Fitting a nanobody to a bacterial DUF2958 protein

A surface that mixes aromatic rings with acidic side chains poses a double problem: a binder must cover the rings closely while leaving the charges with either a polar partner or access to water. Here a nanobody faces such a site on a bacterial DUF2958 domain-containing protein. Nothing was measured experimentally, so all structures and binding effects are computational predictions.

Target sequence: MQDKLKFLEAFISKTQLIAIKNFLGTEEKDFYIAKINEVFETIKNMPKTYDTDGEGDSAIVYLHYFINDSDFYITEKDIEDEQLQAFGLVSLSGDEPELGYVPISELIDMNVELDLYWSHKTLKKVIEEF

Starting nanobody: QVQLQESGGGLVQAGGSLRLSCAASGRTFSIPSIGWFRQAPGKEREFVATVAWLTGNTVYADFVKGRFTLSRDNAKNMVYLQMNSLKPEDTAVYYCGAGNPRRRIREPESYDYWGQGTQVTVSS

Backbone model:
């Protein structure tokens, strides 16, 4: 568990991670342990930067981050260096979504919340829900 | 399942203050957002404010900015709406709602669980 939490510091905002750690000392710990394991496995196995080139709308959205009216739908990561690049669909302040690169480190600095109830789905499905 | 119960409503003079409470029970950690909405007679349910449970990020409707403050206490599973400088136009039944609204945080239809409401009446 400690190794997974350390790994997730690069993918979960500090305030959210502190709240999750506090719940590990409560009767709700089993729920959060399951979510930590789920998110850890998702991030470990998701495509790296450029691996989804050529997939277009068929690329899978593995992570959904949100803050206020803005949403970030992530299809690939790069956890092997300090760049922490991500690619996906970005909807700022309720505006029409656009594909682009947004480093996960910048999202973490903005204090985004990782959606712990995200079900993996294609970019096509996400776009259709707009 | 999540159950929500509002309290703290009542009658107050214009310019006064009230503090509404929303008590959440059940699987409250399973919902990313809790918000306040209000409904005046003959009108549709209107967005007031919302908070993200784990980060504390908050958004207010334009008409209540500066007068209302939303806060949370995760240890008690409570969300509070401090309402100051109340106006007769704030008279409504106030509801707390919970769910995963994503980018549609201002839409009542995006919230899955609702309380029964608490009446706020502001007299002139």
């Amino acid at each position: 568990m400690q190794d997974k939490l350390k790994f997730l510091e690069a993918f979960i905002s500090k305030t959210q991670l502190i709240a999750i750690k506090n719940f590990l000392g409560t009767e709700e710990k089993d729920f959060y342990i399951a979510k930590i394991n789920e998110v850890f496995e998702t991030i470990k196995n998701m495509p790296k930067t450029y691996d989804t080139d050529g997939e277009g709308d068929s690329a899978i959205v593995y992570l959904h981050y949100f803050i206020n009216d803005s949403d970030f739908y992530i299809t690939e990561k790069d956890i092997e260096d300090e760049q922490l690049q991500a690619f996906g669909l970005v909807s700022l302040s309720g505006d029409e979504p656009e594909l682009g690169y947004v480093p996960i480190s910048e999202l973490i600095d903005m204090n985004v919340e990782l959606d712990l109830y995200w079900s993996h789905k294609t970019l096509k499905k996400v776009i259709e829900e707009f | 399942q999540v159950q929500l119960q509002e309290s703290g409503g009542g009658l107050v003079q214009a310019g006064g203050s009230l503090r509404l409470s929303c008590a959440a029970s059940g699987r409250t950690f399973s919902i990313p957002s809790i918000g306040w909405f209000r409904q005046a007679p003959g009108k549709e349910r209107e967005f007031v404010a919302t908070v993200a449970w784990l980060t504390g990020n908050t958004v207010y409707a334009d008409f209540v900015k500066g007068r209302f403050t939303l806060s949370r206490d995760n240890a008690k599973n409570m969300v509070y709406l401090q309402m100051n400088s109340l106006k007769p136009e704030d008279t409504a039944v106030y509801y707390c709602g919970a769910g995963n609204p994503r980018r549609r945080i201002r839409e009542p239809e995006s919230y899955d669980y609702w309380g029964q409401g608490t009446q706020v009446t502001v007299s002139s």

Numbering is sequential along each chain and follows no antibody scheme. Substitutions are always in the binder, and each step starts from the best design so far.

The first step changes T to R at position 28 and P to A at position 32, both in CDR1. T28 grazes target E28, while P32 rests on target F66. Predicted binding surpasses that of the starting design, and both substitutions are kept. R28 forms a salt bridge with target E28, and A32 retains the F66 contact. The new charge pair may help, though its effect cannot be separated from removing the proline.

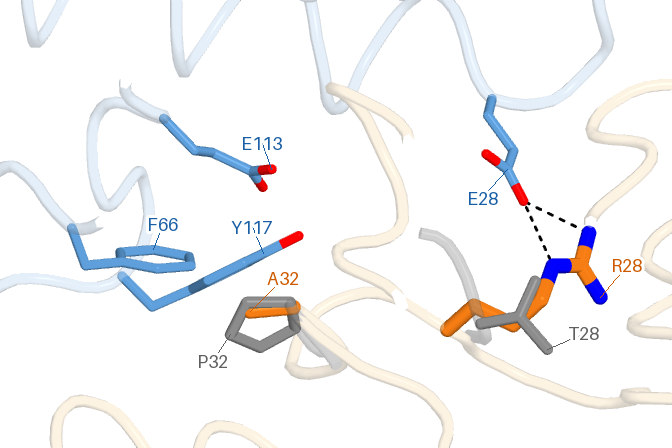
T to R at position 28 and P to A at position 32, with old side chains gray, new ones orange, and target E28, F66, E113 and Y117 blue. In every panel, a dashed line is a polar contact in that particular model; only those that persist from model to model count as bonds in the text.

Next comes E to K at position 107, a CDR3 residue with no lasting target contact. The target is predicted to find this variant a far looser partner, so E107 stays. No reliable bound structure emerges, and the contacts do not explain why.

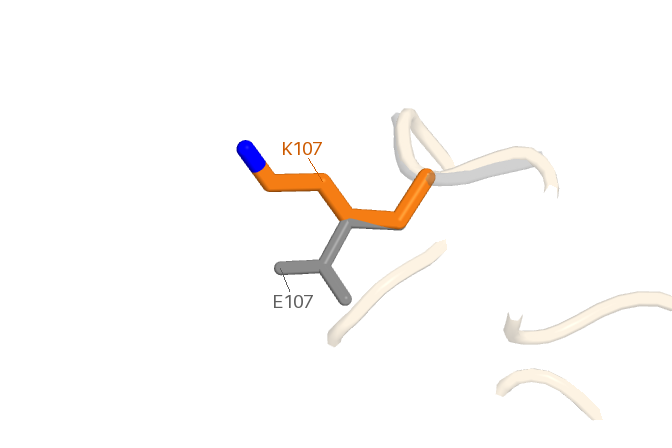
E to K at position 107, with no target residue close enough to show.

The following step pairs I to T at position 31 with R to K at position 106. I31 in CDR1 brushes target Y117, and R106 in CDR3 forms a salt bridge with target D69. Swapping these in is expected to leave a much weaker binder, and both are dropped. The complex cannot be modelled with confidence even though lysine preserves the charge, and either substitution could be responsible.

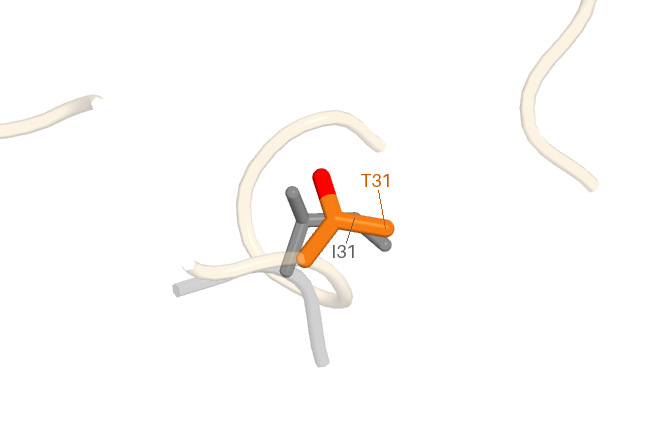
I to T at position 31, with no target residue close enough to show.

Now take I to V at position 31 with L to Q at position 54. I31 lies at the edge of target Y117, while L54 in CDR2 nestles against target Q16, A19 and F23. The pair severely impairs predicted binding and is discarded. There is no dependable structure to inspect, but a polar amide plausibly suits this largely nonpolar helical patch less well than leucine.

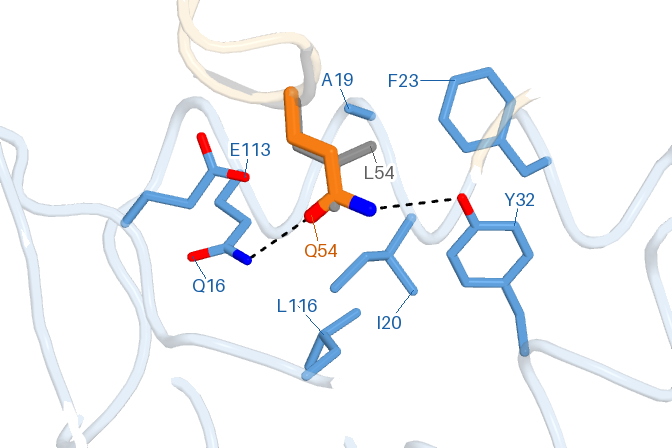
L to Q at position 54, among target residues including Q16, A19, I20 and F23.

Another step combines S to G at position 30, which only skims target Y117, with L to N at position 54, on that same helical patch. Predicted binding suffers greatly, and neither is kept. The binder's placement becomes uncertain. Asparagine probably sacrifices leucine's nonpolar packing, although glycine could also loosen CDR1.

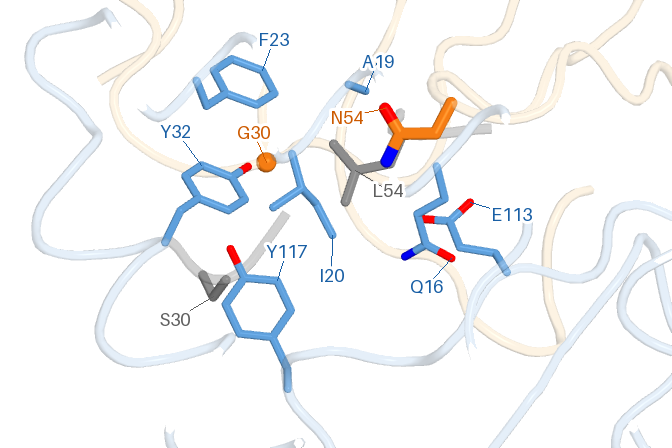
L to N at position 54 and S to G at position 30, with target residues including A19, F23 and Y117.

Within CDR1, consider I to A at position 31 and S to V at position 33. The old residues make only glancing contact with target Y117 and F66, respectively. When you put these into the binder, predicted affinity rises, and both carry forward. A31 remains marginal, but V33 now sits against target F66, as does binder A52. Better nonpolar coverage of that ring may outweigh losses elsewhere, including the hydrogen bond from binder N100 to target D115, though neither substitution is tested alone.

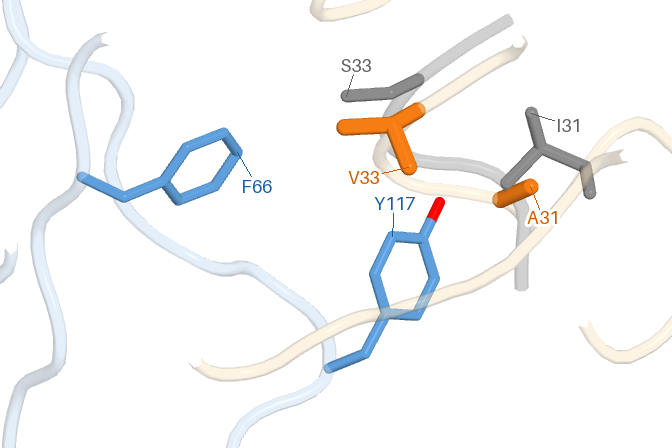
S to V at position 33 and I to A at position 31, beside target F66 and Y117.

In CDR3, the next substitutions are N to S at position 100 and E to S at position 109. N100 leans on target Y117, and E109 has no stable partner on the target. Computed binding exceeds that of the best design so far, so both are adopted. S100 keeps the Y117 contact, and the backbone of binder A31 gains a hydrogen bond to that tyrosine. Binder R102 loses a hydrogen bond to target Y73 but also escapes the like charge of target K121. The benefit may therefore come indirectly, through how the loops settle.

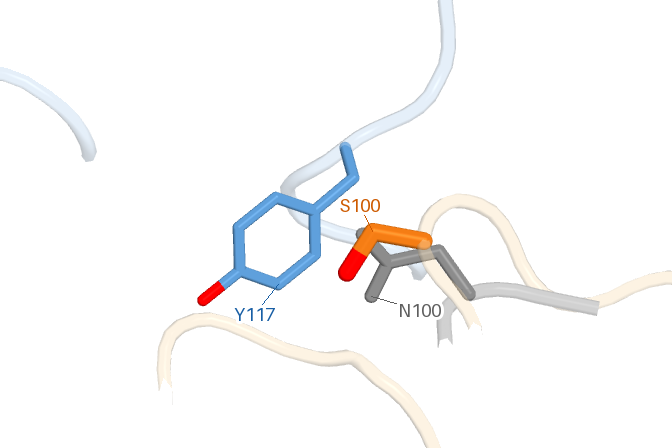
N to S at position 100, beside target Y117.

Then come L to I at position 54 and R to P at position 106. L54 is now surrounded by target Q16, A19, I20, F23, Y32 and L116, with its backbone hydrogen-bonded to E113. R106 still pairs with target D69. The variant is predicted to be a far looser partner and is set aside, with no trustworthy model of the complex. Isoleucine's different branching may fit the pocket poorly, while proline removes a charge and constrains the backbone.

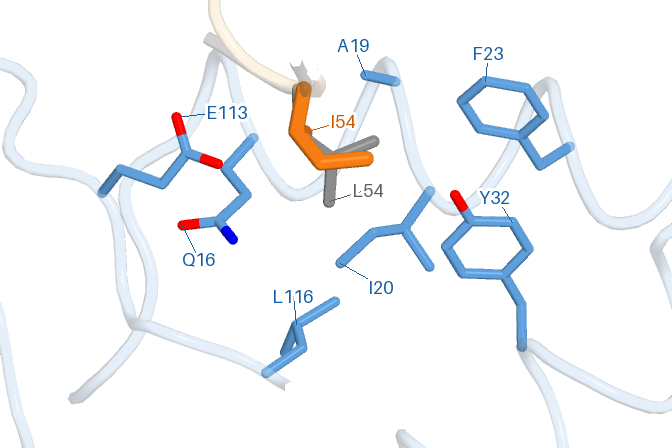
L to I at position 54, among target residues including I20, F23, Y32 and L116.

The next step makes V to G at position 33 and S to G at position 100, residues that rest on target F66 and Y117, respectively. These swaps leave a weaker binder in the prediction and are not retained. Neither glycine holds a steady contact, and binder A52 also leaves F66. A new salt bridge from binder R103 to target E129 apparently fails to repay the lost packing.

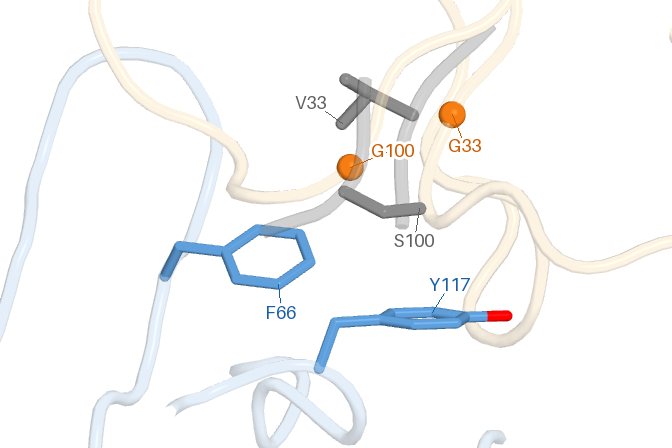
S to G at position 100 and V to G at position 33, with target F66 and Y117.

Now A to I at position 31 restores the original residue, alongside R to K at position 106. The A31 backbone hydrogen-bonds to target Y117, and R106 both lies against target D69 and pairs with its charge. The combination impairs modelled binding, so A31 and R106 remain. I31 loses the hydrogen bond, although binder F29 gains one to Y117, and binder A52 slips off target F66. Lysine keeps the salt bridge without the packing, suggesting that fit matters at one or both positions.

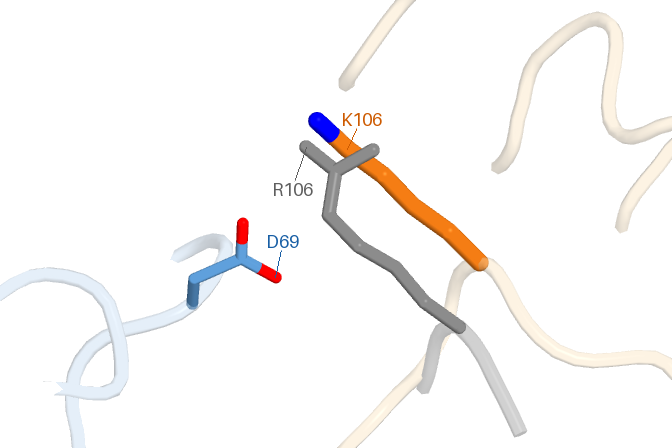
R to K at position 106, beside target D69.

Consider next N to Y at position 57 and S to I at position 100. N57 in CDR2 touches target I67 and hydrogen-bonds to both the backbone and side chain of target N111, while S100 meets target Y117. Computed binding suffers heavily, and the pair is rejected. No convincing bound arrangement is found. Tyrosine probably cannot reproduce the compact amide's hydrogen bonds, and either larger residue could crowd the interface.

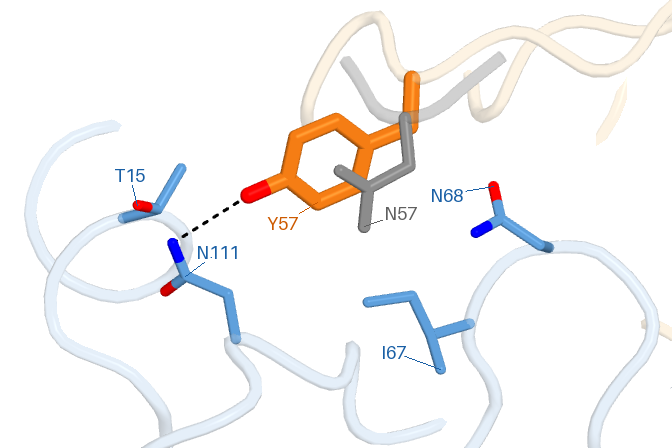
N to Y at position 57, near target T15, I67, N68 and N111.

Another pairing is A to G at position 31, whose backbone bonds to target Y117, and R to L at position 106, the partner of target D69. With these in place, predicted affinity falls sharply, and neither carries forward. The new contacts are uncertain, but leucine cannot form a salt bridge, and glycine may add unhelpful flexibility.

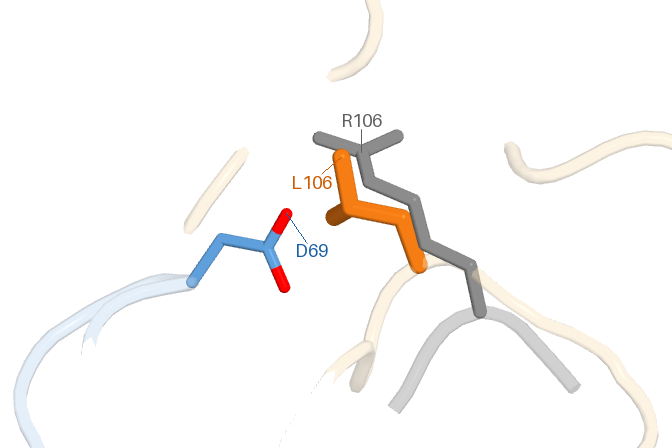
R to L at position 106, beside target D69.

A single substitution follows, R to T at position 102 in CDR3, where arginine currently lies against target F66. Predicted binding surpasses that of the best design so far, and threonine is kept. Its backbone hydrogen-bonds to target H64 and Y73, its hydroxyl bonds to K121 and E129, and it fits against Y73, W118 and E129. A short, neutral side chain seems to suit this spot because it can tuck in and engage both a basic and an acidic neighbor.

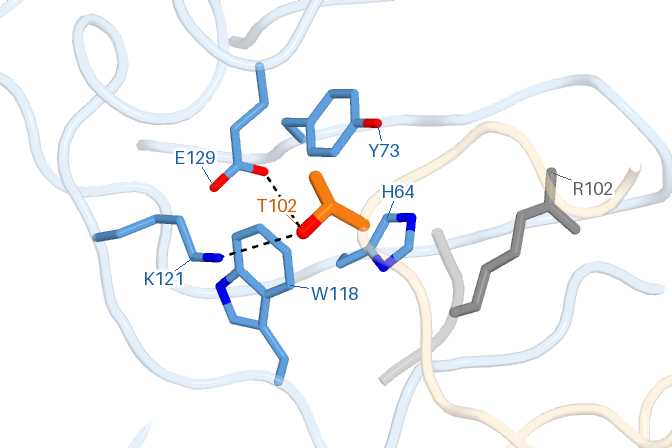
R to T at position 102, with the old binder overlaid on the new pose, near target H64, Y73, W118, K121 and E129.

Next are R to G at position 28 and P to S at position 101. R28 now lies along target E28 and F31, while P101 lightly touches target H64 and D115. The target is expected to find this variant a looser partner, so both are dropped. G28 hardly reaches target E28, and S101 has no steady contact. Binder S30 gains contacts with target F31 and Y117, but binder A32 leaves F66. Lost packing or floppier loops could explain the decline.

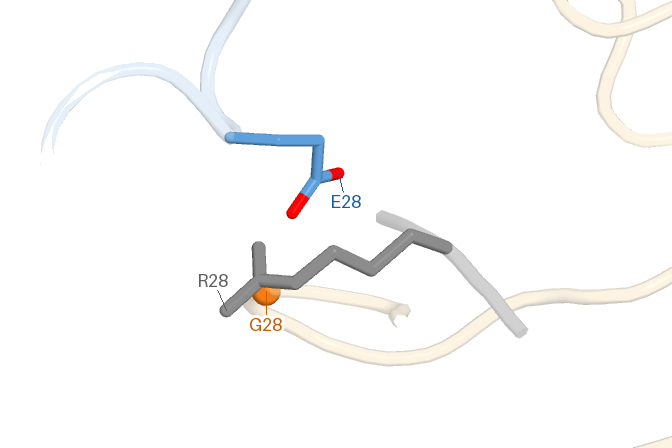
R to G at position 28, beside target E28.

Now take R to G at position 103 in CDR3. This arginine hydrogen-bonds to the backbone of target E129 and rests on F130. Swapping in glycine is predicted to leave a much weaker binder, so R103 stays. G103 merely grazes target D71 and Y73, and binder S100 loses touch with target Y117. The long side chain probably helps anchor the loop.

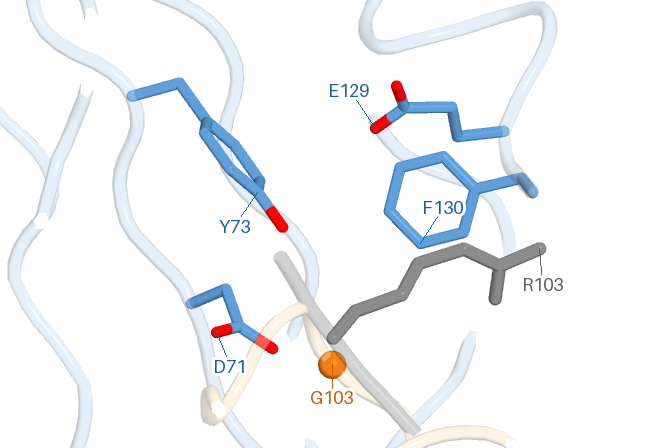
R to G at position 103, near target D71, Y73, E129 and F130.

The best design overall carries R28, A31, A32, V33, S100, T102 and S109. It is predicted to bind far better than the starting nanobody, and its interface is modelled with confidence.

Final nanobody: QVQLQESGGGLVQAGGSLRLSCAASGRRFSAAVIGWFRQAPGKEREFVATVAWLTGNTVYADFVKGRFTLSRDNAKNMVYLQMNSLKPEDTAVYYCGAGSPTRRIREPSSYDYWGQGTQVTVSS

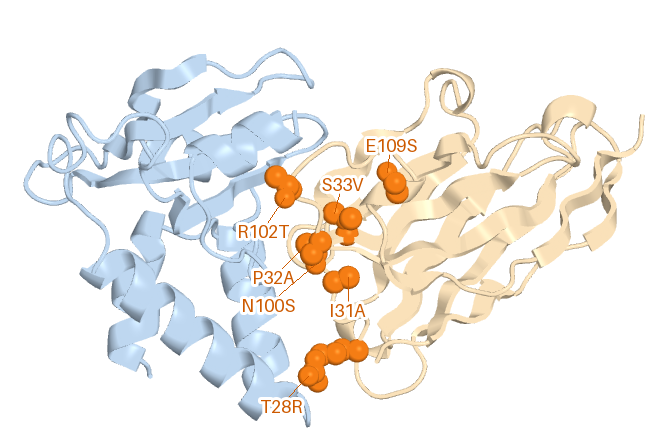
The final complex, with the target pale blue, the binder pale orange and side chains that differ from the start as orange spheres.

For this target, the predictions favor compact side chains around the aromatic rings: binder A32, V33 and A52 on target F66, and binder A31 and S100 beside target Y117. They favor leucine at position 54 in the largely nonpolar pocket, hydrogen-bonding T55 and N57 facing target E113 and N111, and a small hydroxyl-bearing threonine at position 102. Arginine is preferred at position 28 against target E28 and F31, at 103 against E129 and F130, and at 106 against D69.

The clearest things to avoid, each tested alone, are glycine at position 103, lysine at 107 and arginine at 102. Paired substitutions argue more tentatively against polar or differently branched residues at 54, bulk at 57 or 100, replacing R106, and glycine where a side chain supplies packing.